# Changing a minibinder against the autoproteolytic subunit of DNA polymerase V

A tryptophan on a beta strand, with a methionine and a tyrosine nearby, marks this site on the autoproteolytic subunit of bacterial translesion DNA polymerase V. All structures and binding effects here are computed, not measured.

Target sequence: MNIYIPTISELNLPFYASCVPAGFPSPAEDYEEGRLDLNDFIEHPSATFFVRASGDSMIEAGIYPGDLLIVDRSLEARHNSIVIAVINGEMTLKRLIKRAEGSYLKADNPSYPNIALTEDSYIWGVVKNSVRDLE

Starting binder, 89 residues: RPRDNVSDYTQQELEPIYTEVAREMLAEQGVELAEPAIQWFAVMTMLKLPRDGTLEEGIALMRRAALEFALEYQQDPEKRAKIEALLAQ

Predicted complex (target, then binder):
Amino acid sequence: MNIYIPTISELNLPFYASCVPAGFPSPAEDYEEGRLDLNDFIEHPSATFFVRASGDSMIEAGIYPGDLLIVDRSLEARHNSIVIAVINGEMTLKRLIKRAEGSYLKADNPSYPNIALTEDSYIWGVVKNSVRDLE
Amino acid sequence: RPRDNVSDYTQQELEPIYTEVAREMLAEQGVELAEPAIQWFAVMTMLKLPRDGTLEEGIALMRRAALEFALEYQQDPEKRAKIEALLAQ
Repeated sequence: MNIYIPTISELNLPFYASCVPAGFPSPAEDYEEGRLDLNDFIEHPSATFFVRASGDSMIEAGIYPGDLLIVDRSLEARHNSIVIAVINGEMTLKRLIKRAEGSYLKADNPSYPNIALTEDSYIWGVVKNSVRDLE
Repeated sequence: RPRDNVSDYTQQELEPIYTEVAREMLAEQGVELAEPAIQWFAVMTMLKLPRDGTLEEGIALMRRAALEFALEYQQDPEKRAKIEALLAQ
């Protein structure tokens, strides 16, 4: 079973206001803006799941295979929410597109078709964050 | 009209039913899990269960899966033996 349950503890680490340039180098200037605890991203611990992404259906949203997803089942999915949905008896990662004429699920990857929501499919949880191990 | 068969339900309707079954079984066996762990176990098990047959049969399959899961979690030898006896029937 590939699921992780949040454990609530405090870990307040320095947070800095300045961004690090990704392009050309620039003079770095920074000061500690405050403290940050990553657990602060977990608004509803009793409804929150850590789940590994598999496949590449959301790669244009910056979600890569193996990324850790923070999923909140207490949130109502909105237009453009990234969600975990149950479709055809399987869990899958998709973007919810809400339209007046009907909502559907799409991949953020042009290789995948749009999927209409059917009676036997449903949104299981809303993806709030992803965490990627770059090492 | 009673809905007696698994196929009379959507999976969205089945998930809370099966989650309650799992919650009750795990609690009966003294296994303490956070609610997200119970929900995850139930949905992943539900997705593997047959969509044919009676709801009663589906619930029995979920109960058995929960017992098997509880056995992997339980440390107390007396409670483990109780679970093993239930699984043997």

From the binder's second helix, Trp40 and Val43 rest against target Met91 and Trp124. From its first, Glu15 reaches target Arg73, Tyr122 and Trp124. Each trial changes the baseline, the best design so far.

## Trial 1: E15W

If we make E15W, do we lose affinity?

Result: Yes, predicted affinity falls sharply. Binder Glu15 forms a salt bridge with target Arg73 and hydrogen bonds with Tyr122 and Trp124. With tryptophan there, the binder cannot be placed reliably. A bulky, neutral ring probably cannot replace a carboxylate that accepts these bonds.

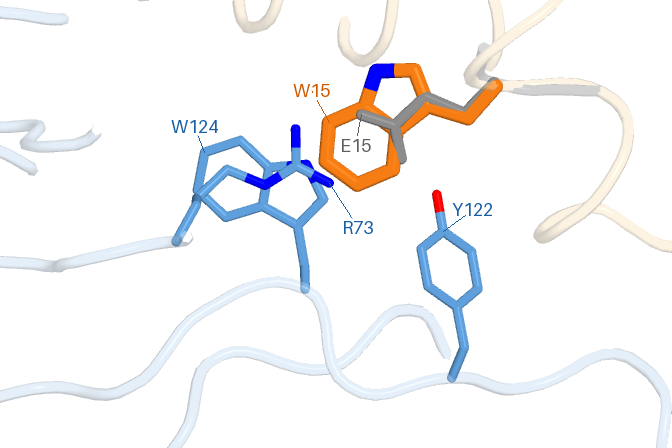
E15W is overlaid on the earlier pose by target Arg73, Tyr122 and Trp124, with the old side chain gray, the new orange and target residues blue. Each close-up shows one of several predicted models, with close polar atoms joined by dashes; the description keeps to bonds found in a majority of the models.

## Trial 2: E35K/A37D/V43A

Does E35K/A37D/V43A bind the target more tightly than the baseline?

Result: No; predicted binding is much weaker. In the baseline's second helix, Glu35 grazes target Ser46, Ala37 meets Ile5, and Val43 covers Met91 and Trp124. The variant has no dependable pose. A charge beside Ile5 or reduced hydrophobic cover could each be responsible.

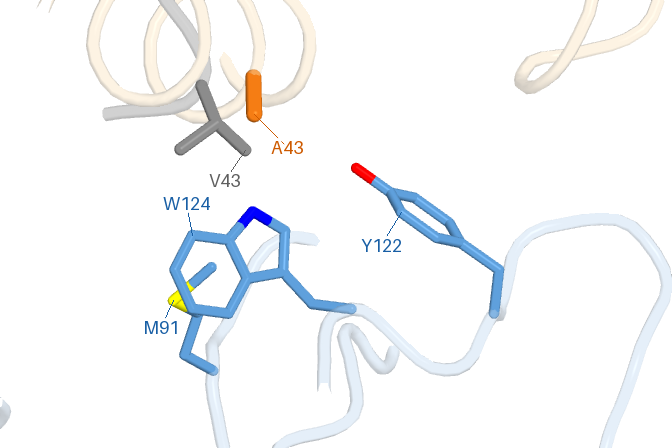
V43A is shown with target Met91, Tyr122 and Trp124.

## Trial 3: Y9F/M44K

True or false: relative to the baseline, Y9F/M44K would favor binding.

Result: True, as modelled. Binder loop position 9 makes no lasting target contact with either ring, and position 44 in the second helix only brushes target Met91 before and after. Binder Leu47 gains packing against Met91, which may help, though neither change can be credited alone. Both are carried forward.

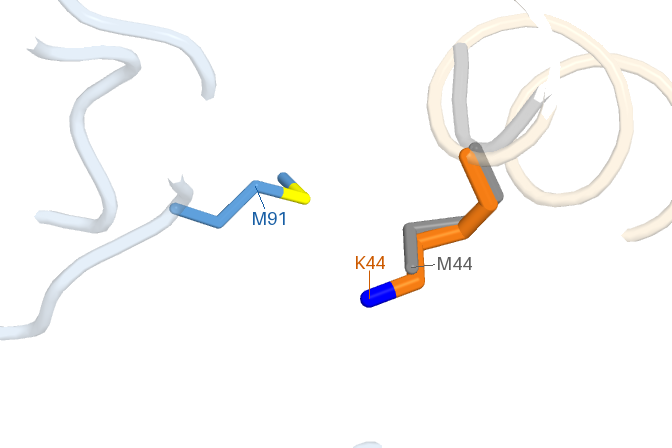
M44K is shown beside target Met91.

## Trial 4: E35Q/V43L/F69T

Is E35Q/V43L/F69T better, worse or a tie?

Result: Worse, by a large predicted margin. Binder Leu43 meets target Met91 and Trp124 as valine does. Binder Gln35 gives up a faint touch on target Ser46, and Thr69 in the third helix loses phenylalanine's contact with target Met1. Leucine may fit less well, but the contacts do not single out a cause.

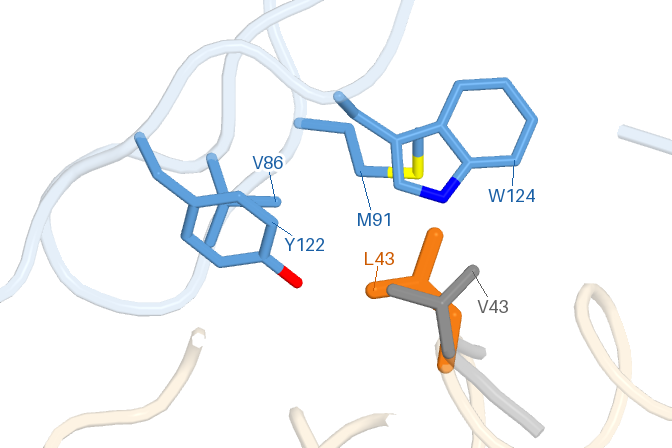
V43L appears among target Val86, Met91, Tyr122 and Trp124.

## Trial 5: E32R/L33F/E35K

Does making E32R/L33F/E35K cost affinity?

Result: Yes, computed affinity falls. Binder loop positions 32 and 33 have no stable hold on the target in either design, and Lys35 loses only the light touch on target Ser46. The contacts explain little; two charge reversals or a bulkier loop might act indirectly.

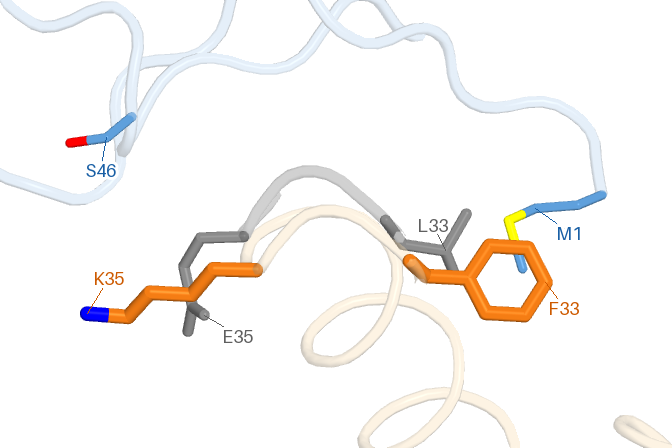
L33F and E35K are drawn with target Met1 and Ser46.

## Trial 6: V31A/Y73W

Does V31A/Y73W hold the target more tightly than the baseline?

Result: No, predicted binding is essentially unchanged. Binder loop position 31 has no regular target partner either way. In the binder's third helix, Trp73 drops tyrosine's marginal contact with target Met1, which seems to matter little. Neither change is kept.

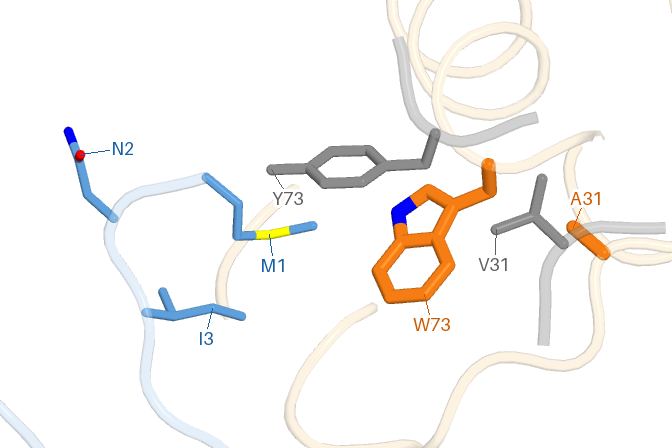
Y73W and V31A are shown with target Met1, Asn2 and Ile3.

## Trial 7: V31Y/V43Y/Q75S

True or false: V31Y/V43Y/Q75S would improve on the baseline's binding.

Result: False; it is predicted to disfavor binding strongly. No reliable complex emerges. Of the three binder residues replaced, only Val43 engages the target, while Val31 and Gln75 lie in loops. Tyrosine plausibly crowds the space against target Met91 and Trp124.

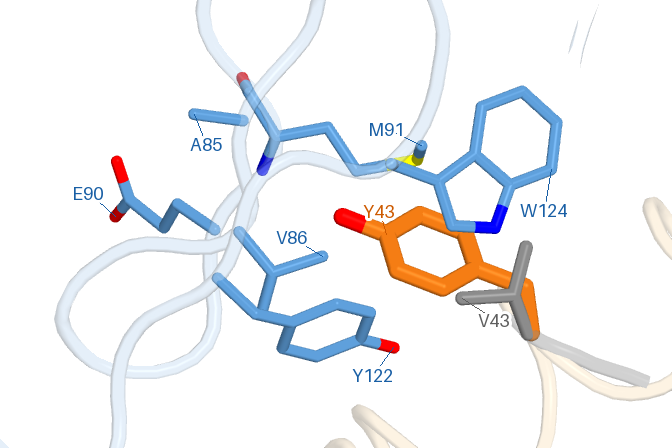
V43Y is overlaid on the earlier pose near target Val86, Met91, Tyr122 and Trp124.

## Trial 8: E15N/W40F/V43F

Which tag fits E15N/W40F/V43F: better, worse or tie?

Result: Worse, and far worse in the prediction. Baseline Trp40 lies against target Phe49, Val51, Met91 and Trp124, alongside the contacts of binder Glu15 and Val43. With all three replaced, the binder's placement is uncertain. The lost charge, the smaller ring at 40 and the added bulk at 43 may all contribute.

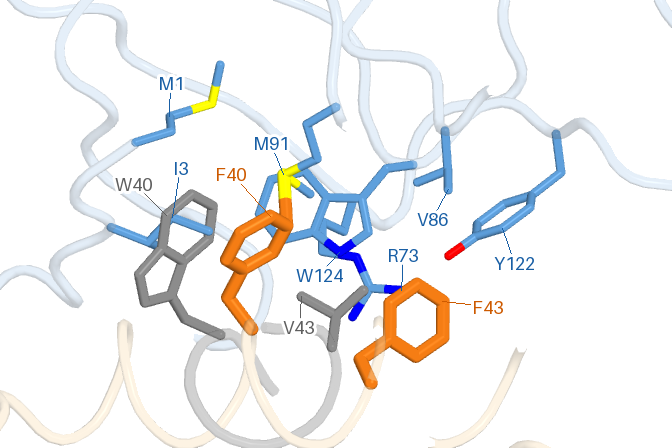
W40F and V43F appear with target Met1, Ile3, Met91 and Trp124.

## Trial 9: L33F/A34S/V43F

If we make L33F/A34S/V43F, does affinity drop?

Result: Yes, modelled affinity drops. Binder Phe43 keeps target Met91 and Trp124 and adds Val86. In the binder's loop, Ser34 skims target Ile5 and Phe33 finds no lasting partner.

Elsewhere, binder Gln11 loses its backbone hydrogen bond with target Asp120, binder Glu15 its bond to Trp124, and binder Leu47 its packing against Met91. The larger ring may gain its own contact by displacing its neighbors.

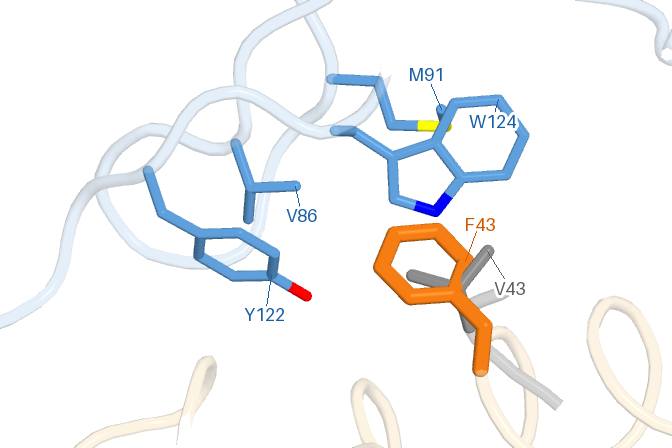
V43F is drawn with target Val86, Met91, Tyr122 and Trp124.

## Trial 10: Q12M/V43M/Y73M

Is Q12M/V43M/Y73M a tighter binder than the baseline?

Result: No; binding is expected to be far weaker. In the baseline, first-helix Gln12 leans on target Tyr122, Val43 on Met91 and Trp124, and Tyr73 faintly on Met1. The variant yields no trustworthy pose. Flexible methionines may not reproduce the shapes they replace.

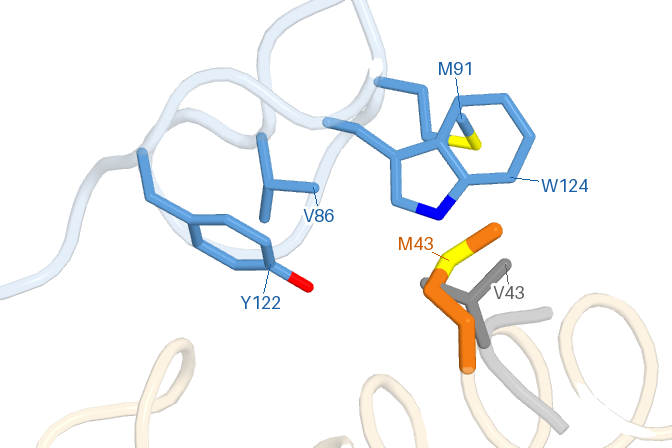
V43M is shown near target Val86, Met91, Tyr122 and Trp124.

## Trial 11: E15Q/E32Q/L33F

True or false: compared with the baseline, E15Q/E32Q/L33F would favor binding.

Result: False; computed binding is much poorer. The binder has no well-defined position on the target. Its Gln15 retains glutamate's size but cannot form the salt bridge with target Arg73, suggesting that charge matters here. The two loop changes, though outside the baseline's contacts, may share the blame.

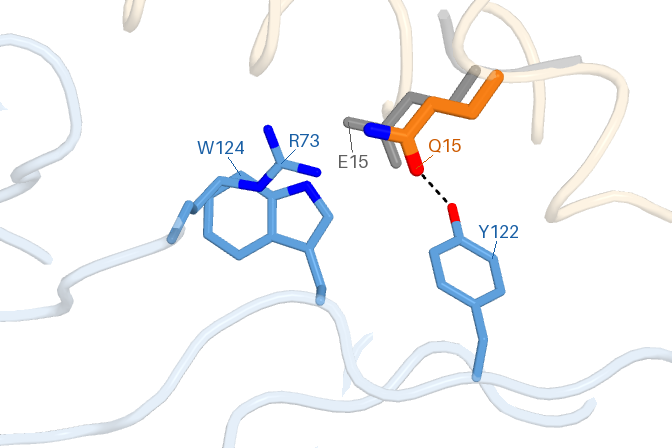
E15Q appears with target Arg73, Tyr122 and Trp124.

## Trial 12: M46V/F69M/Y73F

How does M46V/F69M/Y73F rate: better, worse or tie?

Result: Worse, with a large predicted loss. Baseline Met46, in the second helix, just reaches target Tyr122, while binder Phe69 rests on target Met1 and Tyr73 grazes it. These modest contacts hardly explain why the variant lacks a credible pose; disturbed packing within the binder is one possibility.

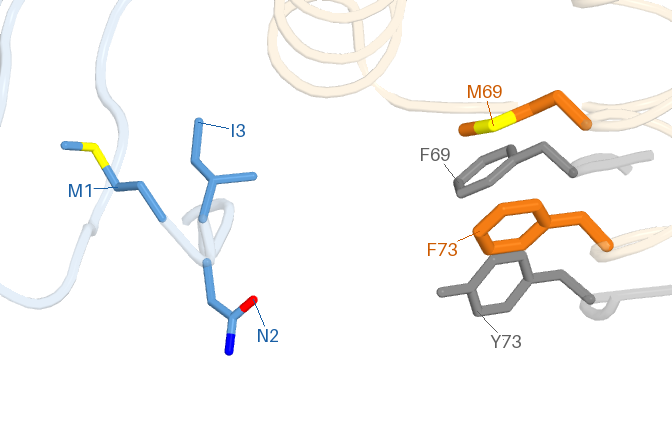
Y73F and F69M are drawn with target Met1, Asn2 and Ile3.

## Trial 13: Q11W/A34P/F69L

Do we lose affinity with Q11W/A34P/F69L?

Result: No, we are predicted to gain it. In the binder's first helix, Trp11 preserves glutamine's backbone hydrogen bond with target Asp120 and adds packing against Val86, Gly89, Asp120 and Tyr122. Binder Pro34 now brushes target Ile5, binder Leu47 reaches Val86, and binder Leu69 lets go of Met1.

The broad ring covering a largely nonpolar patch is a likely source of the gain, though it is not tested alone. All three changes join the baseline.

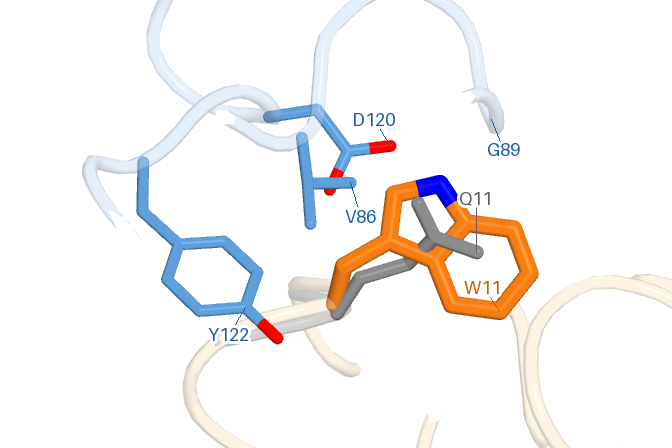
Q11W is shown with target Val86, Gly89, Asp120 and Tyr122.

## Trial 14: F9Y/Q39E/V43L

Does F9Y/Q39E/V43L bind more tightly than the baseline?

Result: No; modelled binding is weaker. In the binder's second helix, Glu39 turns a hydrogen bond with target Arg73 into a salt bridge, while the restored loop Tyr9 makes no persistent contact. Binder Leu43 still meets target Met91 and Trp124, but binder Leu47 loses Val86, perhaps because the longer side chain at 43 shifts the helix.

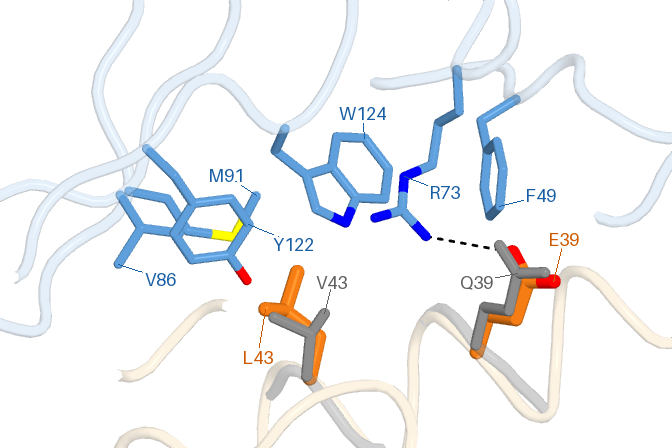
V43L and Q39E appear with target Phe49, Arg73, Met91 and Trp124.

## Trial 15: Q39E

True or false: Q39E alone would favor binding over the baseline.

Result: False; predicted binding is about the same. Binder Glu39 gains the salt bridge with target Arg73 but loses glutamine's packing against Phe49. That loss, or the cost of stripping water from a charge, may offset the gain, and Gln39 stays. The tie points to V43L or F9Y as the liability in trial 14.

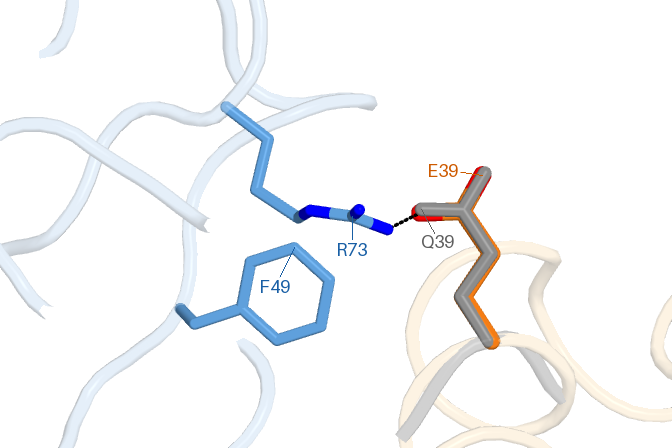
Q39E is drawn beside target Phe49 and Arg73.

## Trial 16: P36Q

Which describes P36Q: better, worse or tie?

Result: Better, by prediction. Binder Pro36, early in the second helix, sits against target Ser46 and Phe49. Gln36 keeps both, adds target Ile5 and hydrogen-bonds to the backbone of target Pro45. Its longer reach and amide probably account for the gain, and the change is kept.

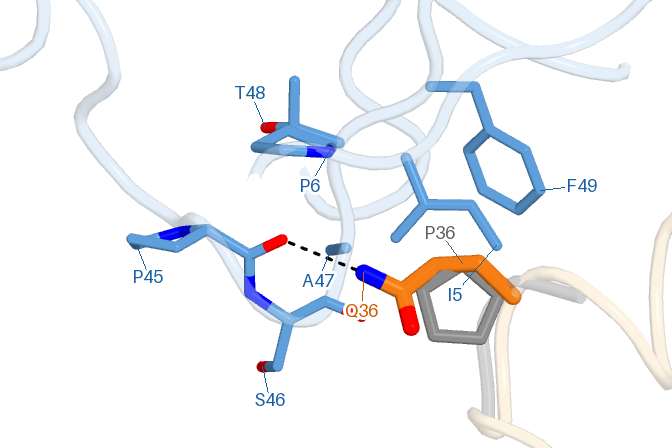
P36Q is shown with target Ile5, Pro45, Ser46 and Phe49.

## Y9F/Q11W/A34P/P36Q/M44K/F69L together

The best design combines the changes from trials 3, 13 and 16. It has a confidently modelled interface and is predicted to bind far better than the start.

Final sequence: RPRDNVSDFTWQELEPIYTEVAREMLAEQGVELPEQAIQWFAVKTMLKLPRDGTLEEGIALMRRAALELALEYQQDPEKRAKIEALLAQ

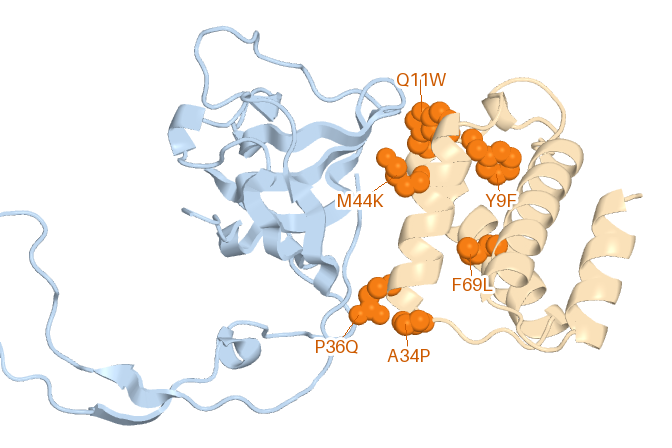
The whole final complex shows the target in pale blue and the binder in pale orange, with side chains that differ from the start as orange spheres.

## What does this target want from a binder?

The predictions favor a closely fitted hydrophobic center, with binder Trp40 and a compact Val43 over target Met91 and Trp124, and binder Leu47 against Val86 and Met91. They also favor designs with a broad aromatic ring at binder position 11, by target Val86 and Tyr122, and a glutamine at 36 that reaches the target's backbone.

Among the binder's polar residues, the favored design keeps an acidic Glu15 for target Arg73, Tyr122 and Trp124, Gln12 against target Tyr122, and a basic Arg51 for target Asp120. Binder position 39 accepts glutamine or glutamate.

The predictions argue against removing the charge of binder Glu15 or resizing Val43. Every variant with alanine, leucine, methionine, phenylalanine or tyrosine at 43 fares worse, although each also carries other changes.